Designing a nanobody against ribosomal protein uS15

The target was uS15, a bacterial protein of the small ribosomal subunit. Its site was a largely helical surface, flanked by a loop and the end of the chain. All structures and binding effects described here came from computation rather than measurement.

Target sequence: MVLSVNDRKEIMGKFQASAADTGSPAVQVALITERIKYLSGHLKANPKDFAGERGLTKLVGQRKRLLSYLKKKDFAKYTQVTKELNLRK

Starting nanobody: DVQLVESGGGVVQPGGSLRLSCVASGYTSSIYQVGWYRQAPGKEREKVAHITLNGRTYYADSAKGRFTISRDESKNTVYLQMNSLRPEDTAAYYCRALDYLTGGEYWGQGTLVTVSS

In silico complex, binder last:
């Protein structure tokens, strides 16, 4: 599962602090969320893709860790990201 | 939101069997993992087993070979078949569902399993 270049640019534009801000935790949370959406749809259609299933679990965990970091370091950004992406906790 | 209701707990003798059920309702379309956890008195809650979106299963060492997790998608229900029960399996058993879209975690209220003579 791979996001297109255009999908990545749209996500970065929405959450980045500047055009050069391609690796921020907020941007990474947004990109991971889009990967999760694509991968979950793929897995419903491809039930034998066990590597993809393990990948979904890893992505969800990675997002949770990035959100925990944001909550500690930049609560305002954490609130913005969780609201914009409809994320909980 | 997702609501989980467990059932099937009870009192059983050592060596006996029980089947627990966890019925999910609400917005379940983005649930990617459902698992069973248990908490004995005075102990921390621990994972027993889980089943994923594609039907892959995981079992804690204490459950391997004795417990089987399964899913009936038409009923939005996940089962835990528990065989060869031992007194140390006595606990409250909880169902947990994970949502990939929101990152949410949902728990049921639990069902009590007692294994005793």
């Amino acid at each position: 599962m791979v996001l297109s270049v255009n999908d990545r640019k749209e996500i970065m534009g929405k959450f980045q602090a500047s055009a050069a801000d391609t690796g921020s935790p907020a941007v990474q949370v947004a990109l991971i969320t889009e990967r999760i959406k694509y991968l979950s749809g793929h897995l419903k259609a491809n039930p034998k893709d066990f590597a993809g299933e393990r990948g979904l679990t890893k992505l969800v965990g990675q997002r949770k860790r990035l959100l925990s970091y944001l909550k500690k370091k930049d609560f305002a950004k954490y609130t913005q990201v969780t609201k914009e992406l409809n994320l909980r906790k | 939101d997702v609501q989980l209701v467990e059932s099937g707990g009870g009192v059983v003798q050592p060596g006996g069997s029980l089947r627990l059920s966890c019925v999910a309702s609400g917005y379940t379309s983005s649930i990617y993992q459902v698992g069973w956890y248990r908490q004995a008195p005075g102990k921390e809650r621990e994972k027993v087993a889980h089943i994923t979106l594609n039907g892959r299963t995981y079992y804690a060492d204490s459950a391997k070979g004795r417990f089987t997790i399964s899913r009936d998608e038409s009923k939005n229900t996940v089962y835990l078949q528990m065989n060869s029960l031992r007194p140390e399996d006595t606990a409250a058993y909880y169902c947990r569902a994970l949502d990939y879209l929101t990152g949410g975690e949902y728990w049921g209220q639990g069902t009590l399993v007692t294994v005793s003579s």

Residues are numbered sequentially along each chain, without an antibody numbering scheme. At the start, the binder's CDR2 loop lay against target Pro47, Phe50 and Glu53, while CDR3 reached from target Ile36 to Arg63 and Arg88. Each design mutated the best binder so far, called the reference.

Following threonine 52 to asparagine and asparagine 54 to valine, both in CDR2, the complex was predicted to be about equally stable. Asn52 hydrogen bonded to target Glu53 as threonine had. Val54 added packing on target Phe50 but lost a backbone hydrogen bond to Glu53, perhaps an even trade. Neither mutation was kept.

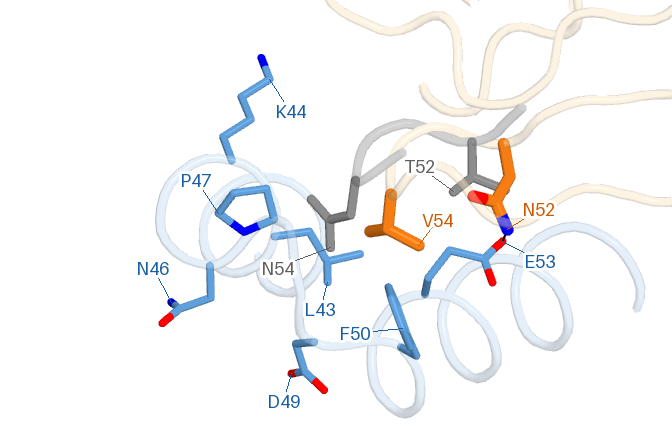
Threonine 52 to asparagine and asparagine 54 to valine near target Pro47, Phe50 and Glu53, with old side chains gray, new ones orange and target residues blue. Here and below, any dashes link polar atoms that lie close in one sampled model; the text counts only contacts that most of the models share.

The mutant with leucine 101 to serine and tyrosine 106 to asparagine, both in CDR3, looked like a step backward in the predictions. Leu101 had packed on target Lys37, while Tyr106 only grazed target Arg88. The mutant could not be placed reliably, and the cost could not be assigned to either change.

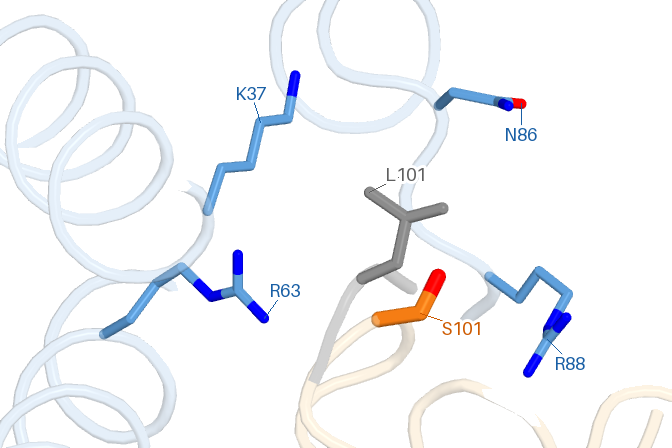
Leucine 101 to serine near target Lys37 and Arg63.

Leucine 53 to tryptophan in CDR2 and glycine 104 to glutamine in CDR3, when placed in the reference, shifted predicted binding unfavorably. Leu53 had brushed target Ser40, Leu43, Lys44 and Glu53, and Gly104 had brushed target Arg88. Both replacements added bulk, but with no dependable model, crowding remained a guess.

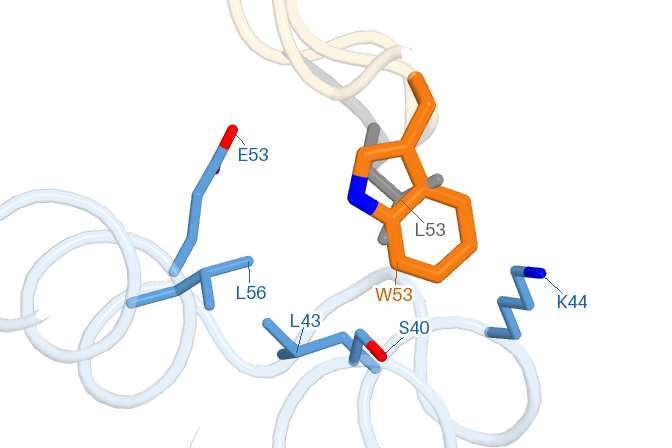
Leucine 53 to tryptophan near target Ser40, Leu43, Lys44 and Glu53.

In the presence of leucine 53 to isoleucine, computed binding appeared unaffected. Size and hydrophobicity were preserved at a position with little contact, although the mutant's placement was uncertain. The reference stayed as it was.

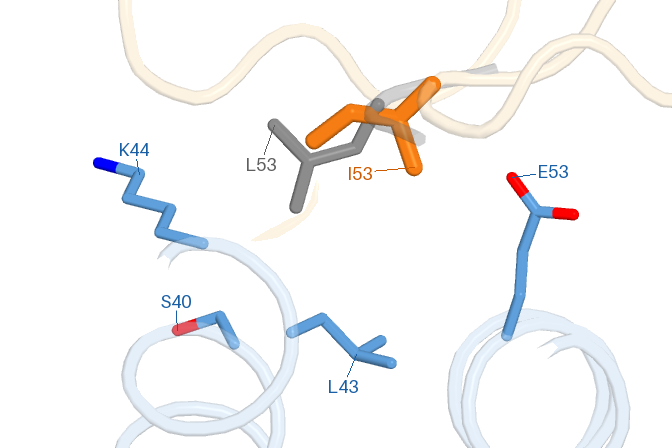
Leucine 53 to isoleucine near target Ser40, Leu43, Lys44 and Glu53.

Glycine 103 to aspartate, in CDR3, seemed to leave predicted affinity intact. Glycine had hardly reached target Arg63 and Arg88, whereas aspartate formed salt bridges with both and with Lys64. The contacts did not explain why this brought no gain, and the mutation was not adopted.

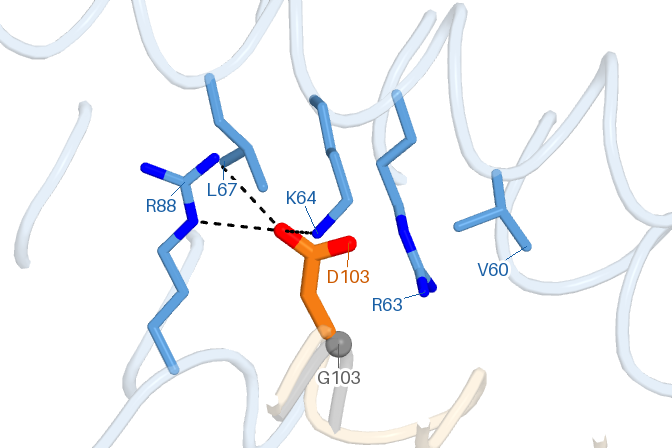
Glycine 103 to aspartate near target Arg63, Lys64 and Arg88.

The variant with isoleucine 31 to serine in CDR1 and asparagine 54 to leucine performed better than the reference in the predictions. Ile31 had made no lasting contact, but Ser31 hydrogen bonded to target Ser40. Leu54 kept asparagine's contacts with target Pro47 and Glu53, including the backbone hydrogen bond, and added packing on Leu43 and Phe50, a natural setting for a nonpolar side chain. Meanwhile binder Tyr100 stopped packing on target Ile36 and Ser40 and replaced binder Tyr32 against target Val60. Either mutation could have supplied the gain, and both entered the new reference.

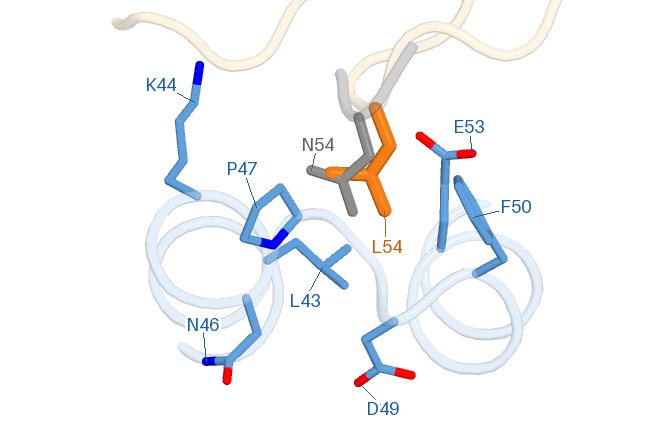
Asparagine 54 to leucine near target Leu43, Pro47, Phe50 and Glu53.

Following leucine 54 to lysine, the modelled complex was far less stable. No reliable arrangement emerged. Leucine had rested on a largely hydrophobic patch, which probably tolerated a charge poorly despite the nearby target Glu53.

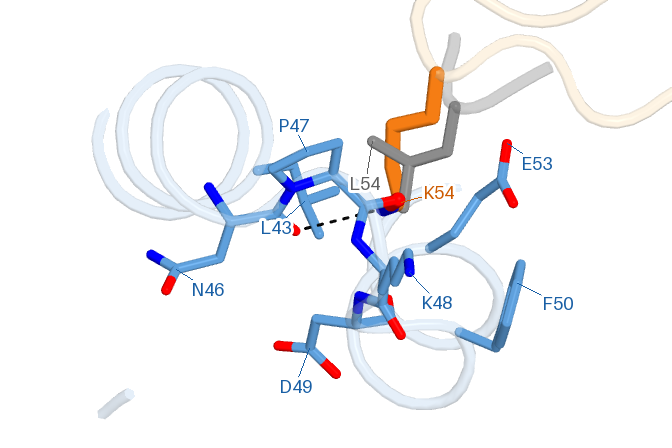
Leucine 54 to lysine near target Leu43, Pro47, Phe50 and Glu53.

The tyrosine 106 to glutamine mutant looked like a wash in the calculations. In this reference, tyrosine packed on and hydrogen bonded to target Arg88, which glutamine only skimmed. Those contacts apparently contributed little, and the reference was unchanged.

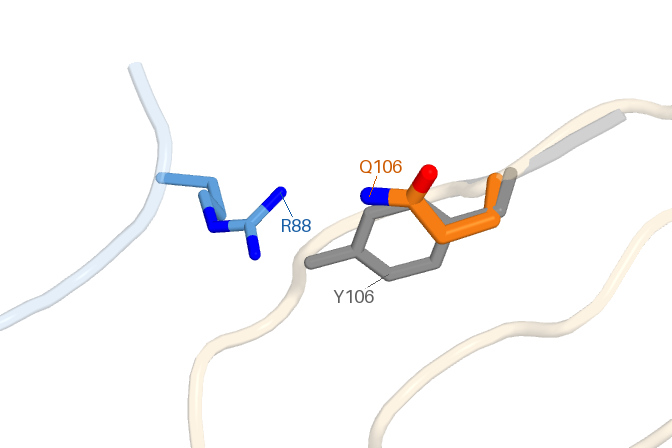
Tyrosine 106 to glutamine near target Arg88.

Tyrosine 100 to methionine and glycine 104 to aspartate, placed together in CDR3, moved predicted binding in the unfavorable direction. Met100 still packed on target Leu56 and Val60 but lost the backbone hydrogen bond to Arg63. Asp104 gained packing and a salt bridge with target Arg88, while binder Thr102 and Tyr106 lost their hydrogen bonds to it. The new charge pair may not have repaid the disturbance to the loop.

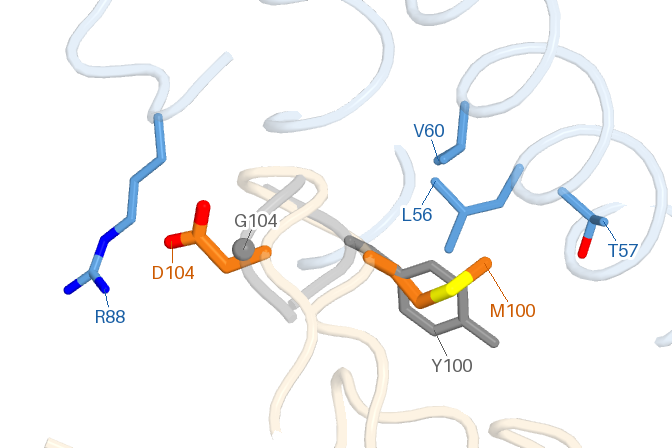
Tyrosine 100 to methionine and glycine 104 to aspartate near target Leu56, Val60 and Arg88.

With leucine 101 to phenylalanine present, modelled binding appeared diminished. Leucine had packed on target Lys37 and made a backbone hydrogen bond to Arg63. The mutant's position was unresolved, but the result suggested that hydrophobicity alone was not enough here.

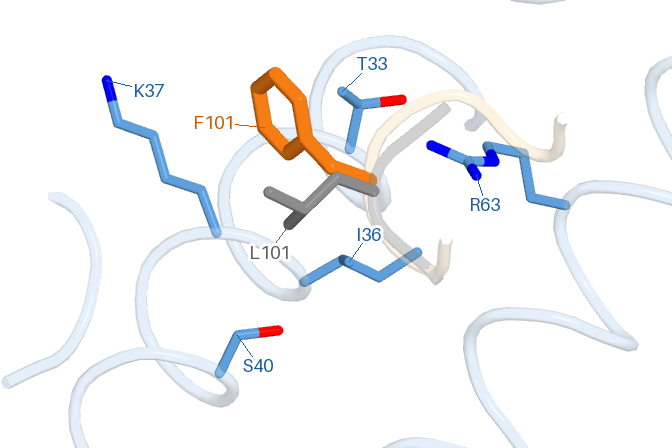
Leucine 101 to phenylalanine near target Lys37 and Arg63.

Threonine 102 to glutamate seemed to lower predicted affinity. Glutamate preserved the main-chain hydrogen bond with target Arg88 and added a salt bridge to it. The contacts offered no explanation for the loss.

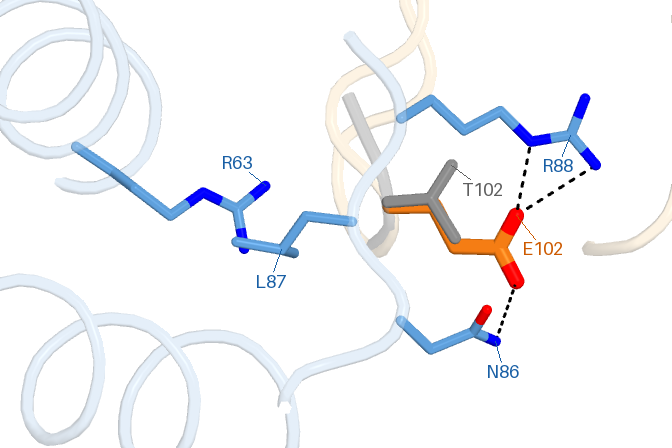
Threonine 102 to glutamate near target Arg63 and Arg88.

The arginine 56 to tyrosine variant, altered in CDR2, was computed to perform far worse than the reference. Binder Arg56 had packed on target Phe50, though close to the like charge of target Arg54. Tyrosine removed that repulsion yet gave no trustworthy complex, so arginine's fit against the ring may have mattered more.

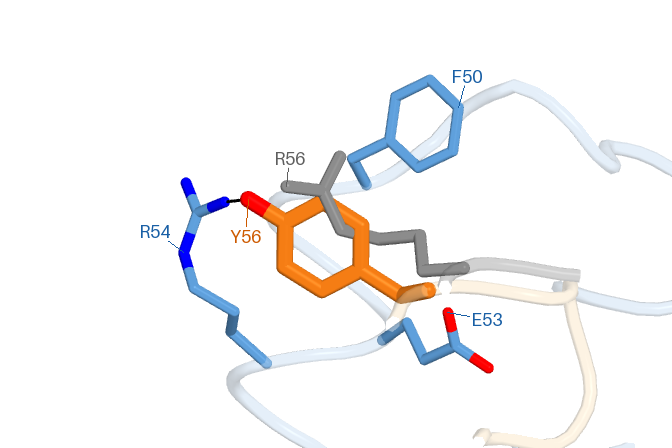
Arginine 56 to tyrosine near target Phe50, Glu53 and Arg54.

Following arginine 56 to lysine and tyrosine 100 to isoleucine, the complex was predicted to be much less stable. The binder could not be positioned with confidence. Lysine kept the charge but lacked the flat guanidinium group that can stack on a ring such as target Phe50. Isoleucine put a beta-branched side chain where tyrosine had covered target Leu56 and Val60. Either could have been responsible.

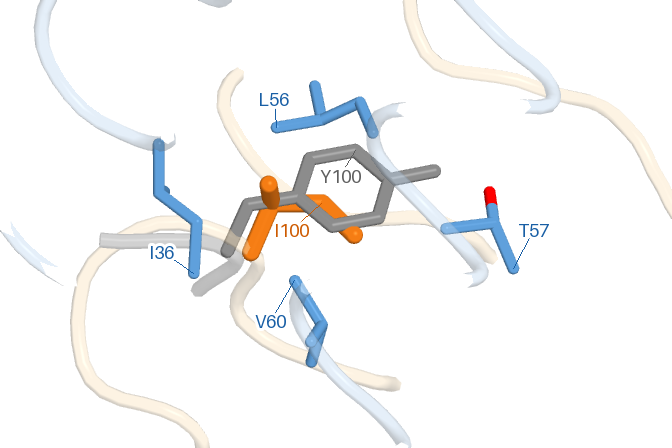
Tyrosine 100 to isoleucine near target Leu56 and Val60.

The mutant with leucine 54 to tyrosine and tyrosine 106 to leucine looked like a large step backward in the modelling. Its placement was unreliable. Since glutamine had been tolerated at binder position 106, suspicion fell on fitting a large ring between target Leu43, Pro47 and Phe50, though this was not tested alone.

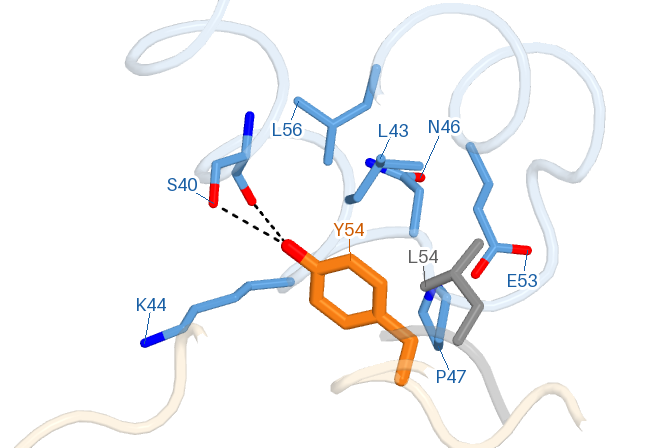
Leucine 54 to tyrosine near target Leu43, Pro47 and Glu53.

Leucine 54 to arginine and leucine 101 to arginine, when placed in the reference, shifted predicted binding sharply for the worse. No convincing complex was obtained. One charge replaced the leucine on the hydrophobic patch, and the other replaced the leucine beside the positive target Lys37 and Arg63. Both were plausible liabilities.

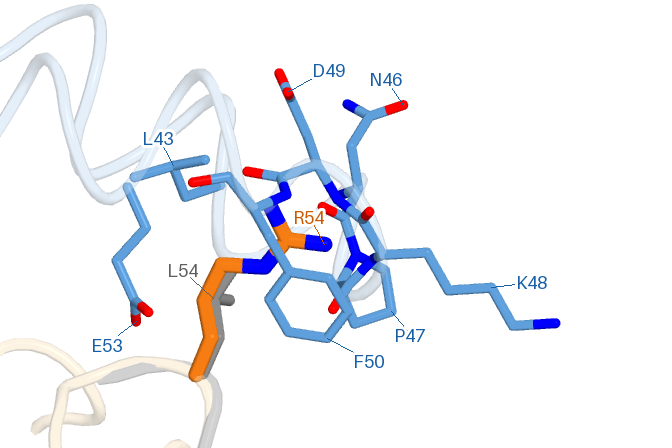
Leucine 54 to arginine, laid onto the earlier design's pose, near target Leu43, Pro47, Phe50 and Glu53.

In the presence of glycine 103 to aspartate, now alongside binder Ser31 and Leu54, computed binding appeared enhanced. Aspartate made salt bridges with target Lys64 and Arg88 where glycine had offered almost nothing, although binder Tyr106 lost its hydrogen bond to Arg88. Charge complementarity was the likely benefit, but the same mutation had been neutral in the starting design, so its value seemed to depend on the rest of the interface. This became the reference.

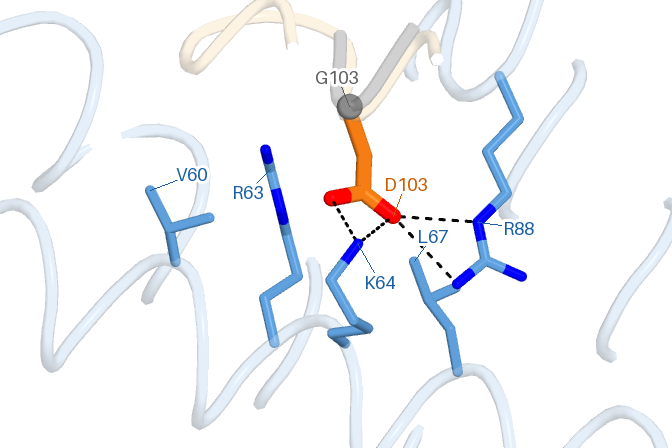
Glycine 103 to aspartate near target Arg63, Lys64 and Arg88.

Tyrosine 100 to methionine, this time alone, seemed to enhance predicted affinity. Methionine retained both the packing on target Leu56 and Val60 and the backbone hydrogen bond to Arg63. With the contacts unchanged, a better fit of its flexible side chain was only a conjecture. The result cast suspicion on Asp104 in the earlier pair, although the reference had also changed since then. Met100 was carried forward.

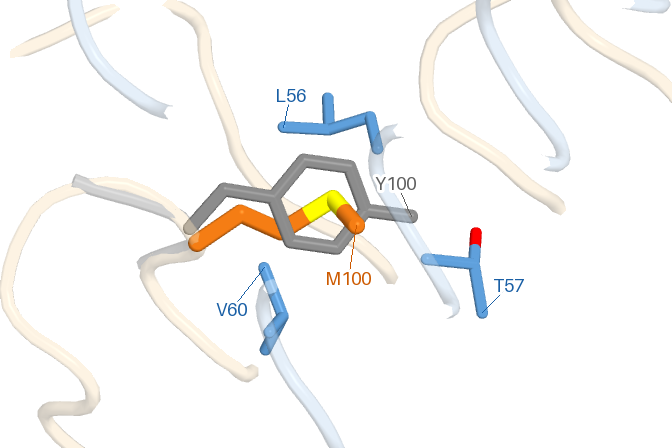
Tyrosine 100 to methionine near target Leu56 and Val60.

The variant with threonine 102 to aspartate and glycine 104 to tryptophan was predicted to perform far worse than the reference. Asp102 kept the main-chain bond to target Arg88 and packed on Leu87. Trp104 packed on Arg88, and binder Glu105 gained a salt bridge to it. However, binder Asp103 lost its salt bridges to target Lys64 and Arg88, which probably outweighed these additions.

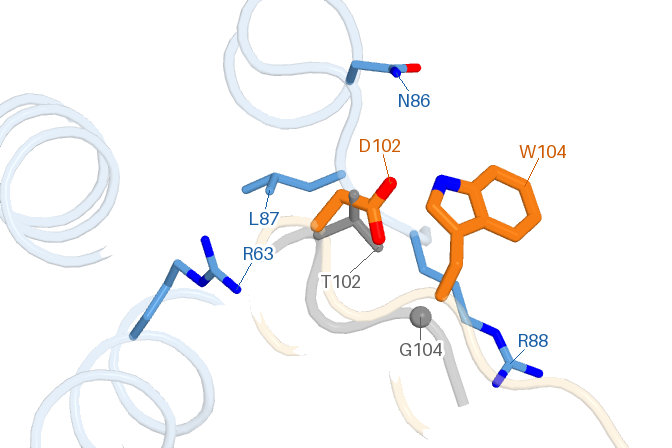
Threonine 102 to aspartate and glycine 104 to tryptophan near target Leu87 and Arg88.

The best design therefore carried isoleucine 31 to serine, asparagine 54 to leucine, tyrosine 100 to methionine and glycine 103 to aspartate. It was predicted to bind far better than the start, with moderate confidence in the modelled interface.

Final nanobody: DVQLVESGGGVVQPGGSLRLSCVASGYTSSSYQVGWYRQAPGKEREKVAHITLLGRTYYADSAKGRFTISRDESKNTVYLQMNSLRPEDTAAYYCRALDMLTDGEYWGQGTLVTVSS

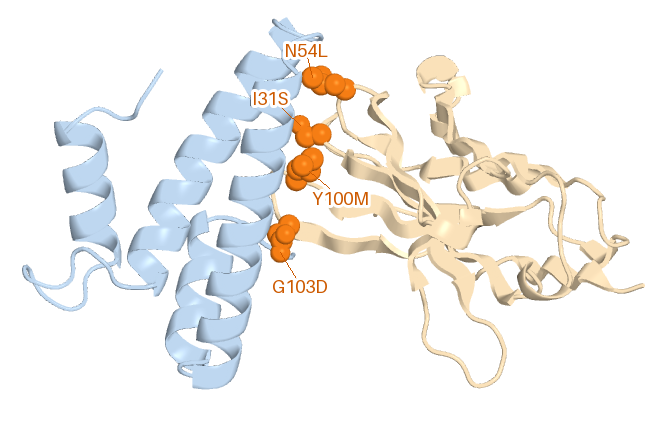
The whole final complex, with the target pale blue, the binder pale orange and side chains that differ from the start as orange spheres.

Overall, the predictions favored a binder with medium-sized nonpolar side chains on the target's hydrophobic patches: Leu54 on target Leu43, Pro47 and Phe50, and Met100 on target Leu56 and Val60. Around these, they favored binder Arg56 against target Phe50 and Asp103 between target Lys64 and Arg88. Small polar binder residues supplied hydrogen bonds, Ser30 to target Lys44, Ser31 to target Ser40 and Thr52 to target Glu53, while the CDR3 backbone engaged target Arg63 and Arg88.

The predictions disfavored a positive charge at binder position 54, an acid at 102, and the replacements tried for binder Arg56 and Leu101. A large ring at 54 and any side chain at Gly104 also looked risky, though these were tested only in pairs. The basic end of the site favored one well-placed acid with the surrounding loop left intact.